The starting design was a 64-residue minibinder against a bacterial transferase built from hexapeptide repeats.

Target sequence: MISPPLNGACVGSVKIGRNVFINCNLLAMARGGITIEDNAMIAANVQLISNNHDPYDLCTLTCKPVLIREYAWVGAGATILPGVCIGRHAIVGAGSVVTKDVPDYAVAVGNPAKVIKMFDKEKFQED

Starting design: GPDDEDATYTVRVRPRPPDPRFVIDLTFVDLTLPAARELAETMRRNAERNGNDVVVTIEPEPPQ

Computed backbone of the complex, before any changes:
């Protein structure tokens, strides 16, 4: 593993809610903090990345938290980049590279991922 | 060095060998020691609740 020194007071933590499903081969880089909320589903071979190198100073890491919200479904082989929030009930398509927030109830696919669909909120009938 | 404030830790969750029927291999890197301990407890409790036989380890990462 090649990891440069932390840039200041990074969080360096992972918080996992209740009833979270995580399939095999997760790699979570937690320097900027990672939160996975209740009932989220993480498929196989996902990478959650909460830090990067400063392009103007490669010896410096920049840290931005990753947040996977309730009931989000991150598809197999997806990569979630620093600072990204995957919204409630959102789906990230398999193999996607997510560079920007995915809204609640959205489906995002591709590299870079783009929102291609919005679900009907009423169909989720949470109670 | 003499100050471990920059030390980071890896938490790894793996199936208890030798059980090839269940492949759980989760890797969390760049954690502080308190966060690594908290996560490891969470992962052990989750495995017990789900009936999964896993080994959860905390390993110091090489200096960087």
């Amino acid at each position: 593993m090649i990891s440069p020194p932390l840039n200041g007071a990074c969080v360096g933590s992972v918080k996992i809610g209740r009833n979270v499903f995580i399939n095999c081969n997760l790699l979570a880089m937690a320097r900027g903090g990672i939160t996975i909320e209740d009932n989220a589903m993480i498929a196989a071979n996902v990478q959650l990345i909460s830090n990067n190198h400063d392009p103007y100073d490669l010896c410096t890491l920049t840290c931005k938290p990753v947040l996977i919200r309730e009931y989000a479904w991150v598809g197999a082989g997806a990569t979630i980049l620093p600072g990204v929030c995957i919204g409630r009930h959102a789906i990230v398509g398999a193999g996607s590279v997510v560079t920007k927030d995915v809204p609640d109830y959205a489906v995002a696919v591709g590299n870079p991922a783009k929102v291609i669909k919005m679900f009907d909120k009423e169909k989720f009938q949470e109670d | 060095g003499p100050d471990d404030e920059d030390a980071t830790y890896t938490v790894r969750v793996r199936p208890r060998p030798p059980d090839p029927r269940f492949v759980i291999d989760l890797t969390f890197v760049d954690l502080t020691l308190p966060a690594a301990r908290e996560l490891a407890e969470t992962m052990r409790r989750n495995a017990e609740r789900n009936g999964n036989d896993v080994v959860v380890t905390i390993e110091p990462e090489p200096p960087q």

The binding effects and structures described here were predicted by computation, and none was measured in a laboratory.

The binder laid its second strand along the target's edge, with D25, T27 and V29 making backbone hydrogen bonds to target N25, L26, A28 and A30. Binder L26 rested against target I22 and C24, and F28 covered target V14, I16, L26 and A28. In the following loop, D30 formed a salt bridge with target R31, while L31 and T32 met target G12. From the second helix, A35 and L39 reached target S13, V14 and I16.

The first design combined D19S, in a loop, with N50R, in the second helix. Neither original residue had a lasting contact with the target. When introduced into this binder, the pair was predicted to improve binding, and this became the working design. S19 made no steady contact either, but R50 hydrogen-bonded to the backbone of target V20. Arginine's long reach probably helped, although the replacements were not tested separately.

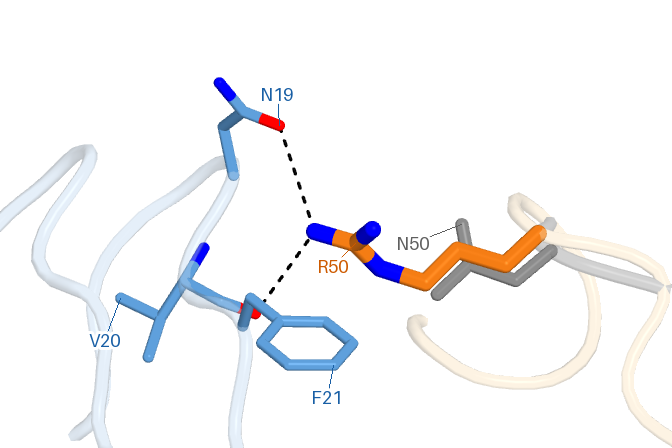
N50R near target N19, V20 and F21, with the old side chain in gray, the new one in orange and target residues in blue. Each close-up shows one of several predicted models, with close polar atoms joined by dashes; the text follows the consensus of the predictions, so the two can differ.

Next came T8Q, at a loop residue that grazed target R31, and R50S, at the arginine bonded to target V20. Given these, the binder was expected to bind worse, and both were dropped. Q8 gained a hydrogen bond to target R31, but the short S50 lost touch with the target, which supported a role for the arginine.

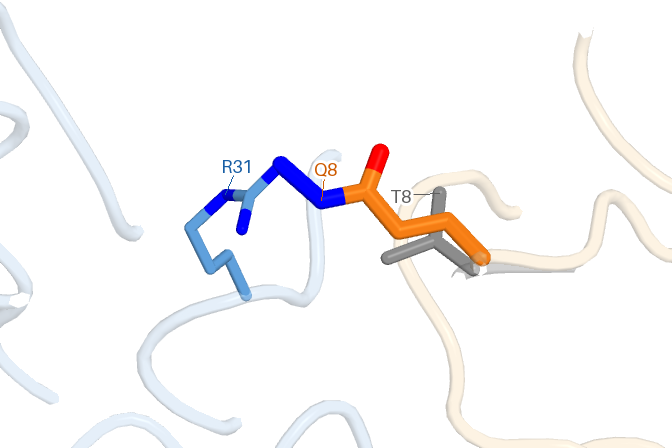
T8Q beside target R31.

V23Q changed a loop residue that brushed target C24, and D25N a strand residue paired with target N25 and L26. The prediction was steady binding, so the working design stood. Q23 still only brushed target C24, while the new asparagine kept the backbone pairing and added a hydrogen bond to target N25. An extra bond on the exposed edge may be worth little, since water competes for it.

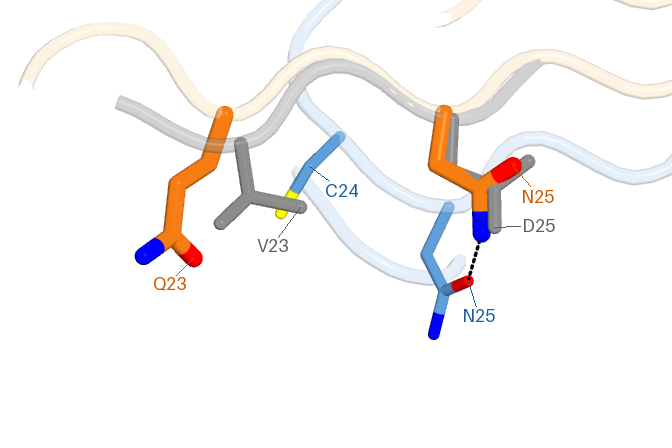
D25N and V23Q with target C24 and N25.

I24Q replaced a loop residue in faint contact with target C24, and V29I a strand residue lying against target M29. Binding-wise, the modelled variant was essentially unchanged, and it was not kept. I29 reproduced valine's contacts, as might be expected of another branched, strand-favoring residue. Q24 bonded to the backbone of target I22, but D25 lost its bond to target L26, perhaps an even trade.

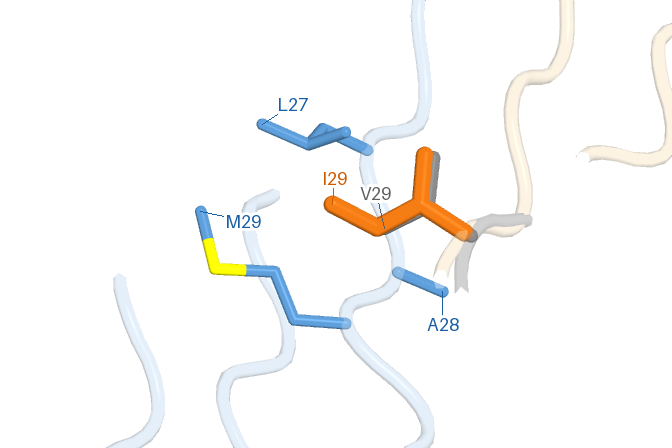
V29I with target L27, A28 and M29.

T10L altered a first-strand residue with no lasting target contact, while V29A shortened the valine against target M29. In this variant the predicted interaction was weakened, and the design was set aside. L10 stayed off the interface, and binder L31 gained contact with target S13. A29 kept its backbone bonds but no longer reached target M29, suggesting that this position needed the nonpolar bulk of valine or isoleucine.

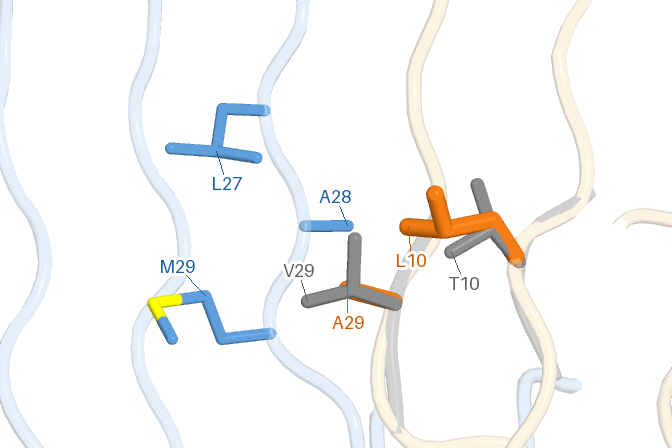
V29A and T10L, with target L27, A28 and M29.

L26A trimmed the strand leucine that rested against target I22 and C24, and A35G the helix alanine touching target S13. Versus the working design, the pair was predicted to bind better, and it was carried forward. Binder A26 now met target L26, while G35 only skimmed target G12 and S13. Binder I24, D25 and L31 gained contacts with target I22, C24 and S13, respectively. Smaller side chains may have let their neighbors settle closer, though neither replacement could be credited alone.

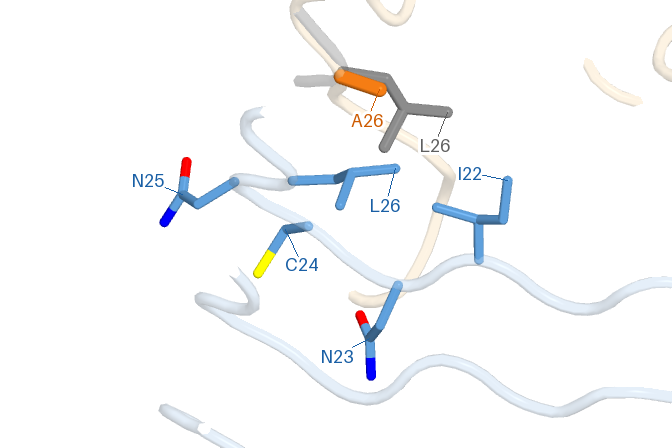
L26A with target I22, C24 and L26.

L31F enlarged the loop leucine lying against target G12, S13 and A30, and G35S added a side chain close to target G12 and S13. Together they were predicted to impair binding severely and were discarded. The binder could not be placed reliably on the target, so crowding near G12 was only a possible explanation.

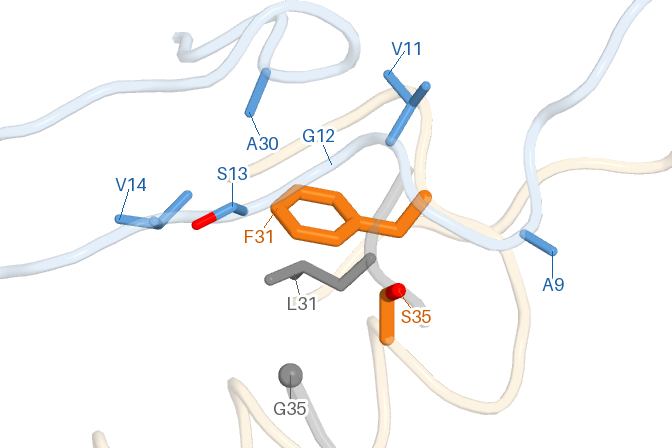
L31F and G35S near target G12, S13, V14 and A30.

P15A changed a first-strand proline with no steady target contact, and V23Q revisited the valine, now grazing target N23 and C24. With these, the binder was expected to bind better, and this became the working design. A15 remained off the interface, but Q23 and D25 formed new backbone bonds with target C24 and N23. In the helix, T42 reached target I16 and N46 bonded to the backbone of target G17, while L31 lost contact with target A30 and T32 lay less closely against target G12. The extended pairing was a plausible source of the gain. V23Q had brought no predicted benefit alongside D25N, so P15A or the changed surroundings may have mattered.

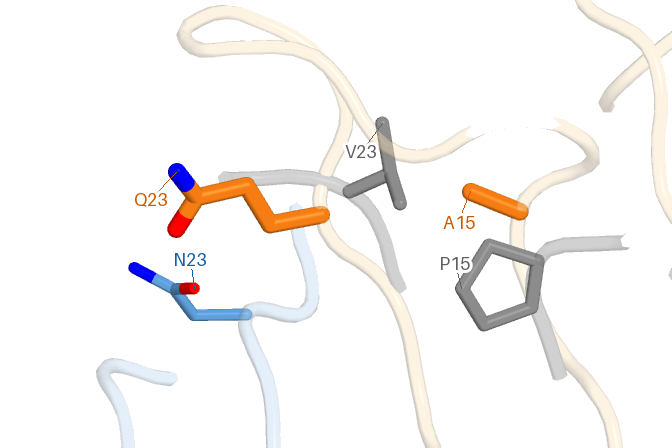
V23Q and P15A, with target N23.

T27S removed a methyl group from the strand residue against target L27, and N46Y replaced the helix asparagine bonded to target G17. The calculation pointed to looser binding, and neither was kept. S27 retained its backbone bonds but lost target L27, while Y46 touched and hydrogen-bonded to target V20. Despite some new contacts from binder residues 29 to 31, the links from D25, T42 and R50 to target N23, I16 and N19 disappeared. The bulky ring may have displaced the helix.

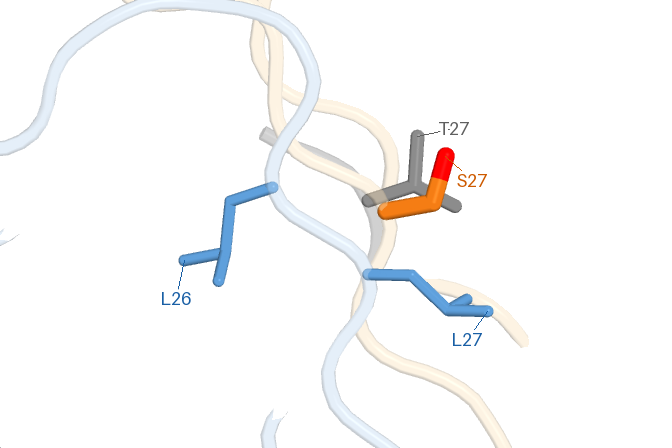
T27S with target L26 and L27.

Q23D changed the loop residue paired with target C24, and N46F again replaced the asparagine bonded to target G17. Binding-wise, the variant was predicted to be greatly impaired, and it was dropped. D23 made only glancing contacts, and D25 lost its bond to target N23. F46 leaned on target V20, while T42 and M43 left target I16. Both aromatic residues at position 46 thus coincided with lost helix contact, hinting at a poor fit.

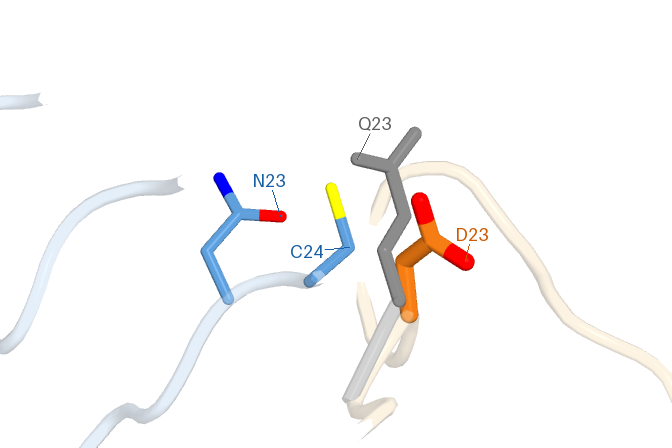
Q23D with target N23 and C24.

Q23T altered the same paired residue, and L31A shortened the loop leucine against target G12. In this variant the computed interaction was sharply weakened, leaving the working design in place. T23 exchanged the backbone bond with target C24 for a hydrogen bond to target N23. A31 scarcely reached target G12, although T32 moved closer to it. Either the shorter pairing or the lost nonpolar cover could have been responsible.

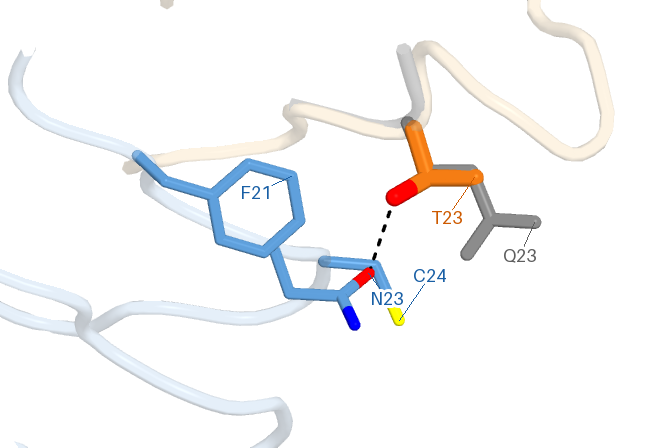
Q23T with target F21, N23 and C24.

L31A, at the leucine against target G12, was then combined with E38L, at a helix residue grazing target K15. Versus the working design, this was predicted to bind far worse and was rejected. A31 again made little contact, L38 made no steady one, and T32 lost its backbone bond to target G12. Two large losses sharing L31A implicated the leucine, whose bulk probably helped seat the loop.

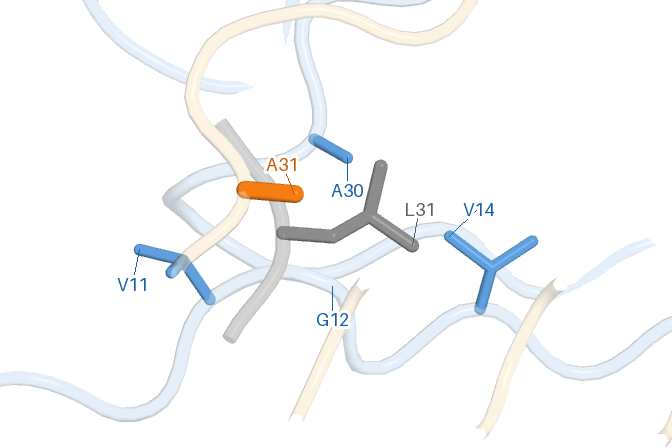
L31A with target V11, G12, V14 and A30.

A26W enlarged the strand alanine facing target L26, and D30I replaced the loop aspartate paired with target R31. When introduced, they were predicted to impair binding heavily and were not retained. No dependable bound arrangement emerged. Tryptophan may have been too large for a site that suited alanine, and isoleucine could not form a salt bridge.

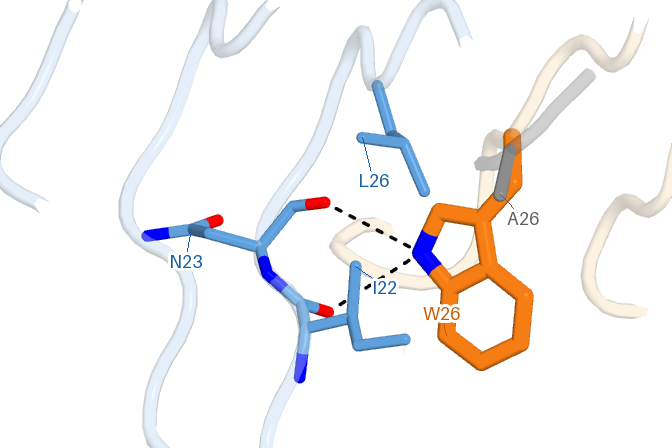
A26W with target I22, N23 and L26.

I24G removed the loop side chain against target I22, while D30E lengthened the acid paired with target R31. Given these, the binder was expected to bind worse, so the working design stayed. E30 preserved the salt bridge. G24 took up a backbone bond to target N23 as D25 lost its own, and T42 and N46 lost their contacts with target I16 and G17. This pointed tentatively to the flexible glycine as the cause.

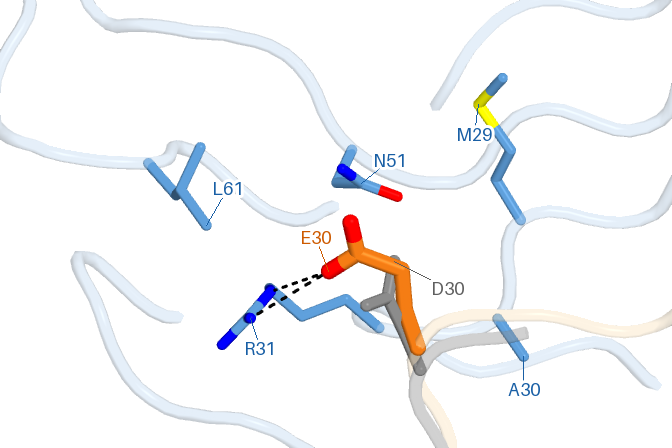
D30E with target M29, R31 and N51.

F28M replaced the strand ring over target V14, L26 and A28, and D30F the aspartate bridging to target R31. The prediction was much looser binding, and both were dropped. M28 no longer reached target L26, and F30 lay against target M29 and R31 without a charge to pair. Added contacts from L31 and R50 apparently could not offset the smaller nonpolar patch and missing salt bridge.

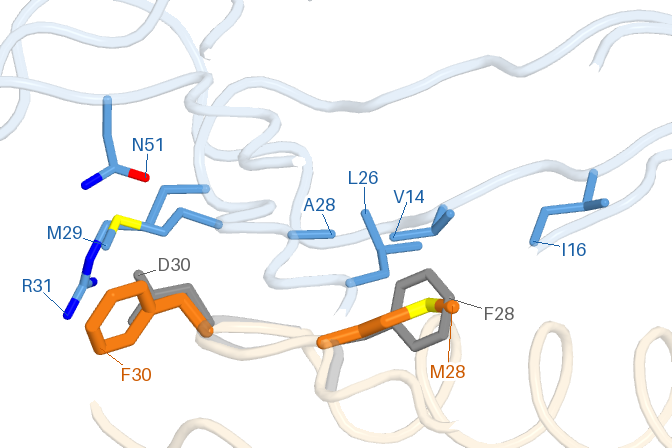
D30F and F28M with target V14, L26, A28, M29 and R31.

T27M changed the strand threonine against target L27, and L31K put a charge in place of the leucine against target G12. Binding-wise, the modelled variant was severely impaired and was discarded. Its position on the target was too uncertain for contacts to explain the result, though methionine lacks threonine's strand-favoring branch and lysine is costly to bury.

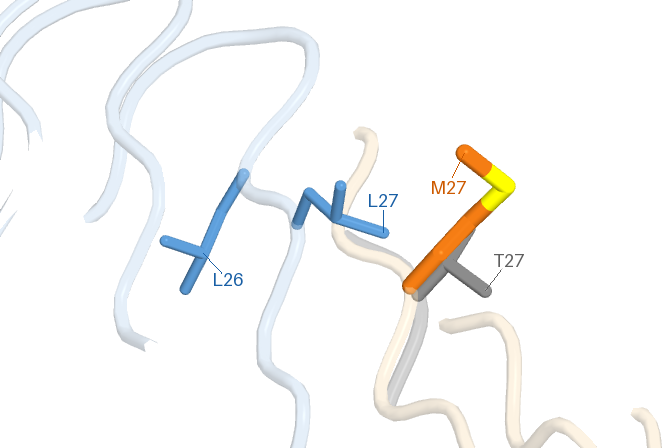
T27M with target L26 and L27.

The best design overall was the working design carrying P15A, D19S, V23Q, L26A, A35G and N50R. It was predicted to bind far better than the start, with a confidently modelled interface.

Final design: GPDDEDATYTVRVRARPPSPRFQIDATFVDLTLPGARELAETMRRNAERRGNDVVVTIEPEPPQ

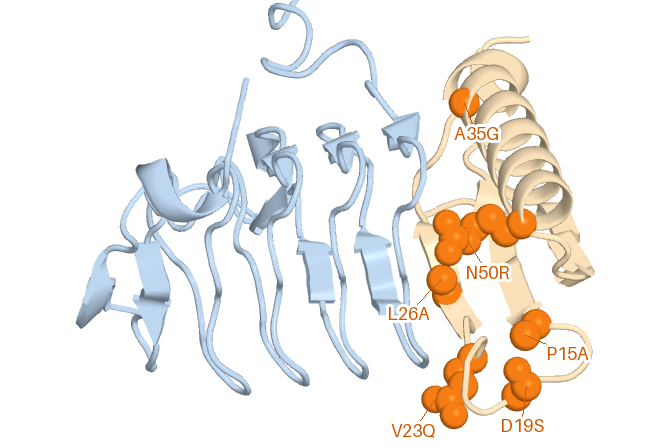
The whole final complex, with the target in pale blue, the binder in pale orange and side chains differing from the start as orange spheres.

The predictions favored a binder whose residues 23 to 29 paired with the target's edge from N23 to A30. The preferred side chains were glutamine at 23, isoleucine at 24, a small residue at 26, threonine at 27, phenylalanine at 28 and valine or isoleucine at 29. The loop did best with aspartate at 30 facing target R31 and leucine at 31 against target G12, followed by a backbone bond from T32. In the helix, glycine served at 35, L39, T42 and M43 covered target I16, and N46 and R50 supplied hydrogen bonds to target G17 and N19. Binder R49 lay near target R18, a possible repulsion left untested.

The predictions argued against any of the substitutes tried for L31, loss of the acid at 30, aromatic residues at 26 or 46, glycine at 24, and shorter side chains at 23, 27, 29 or 50. Because replacements always came in pairs, each of these preferences remained an inference.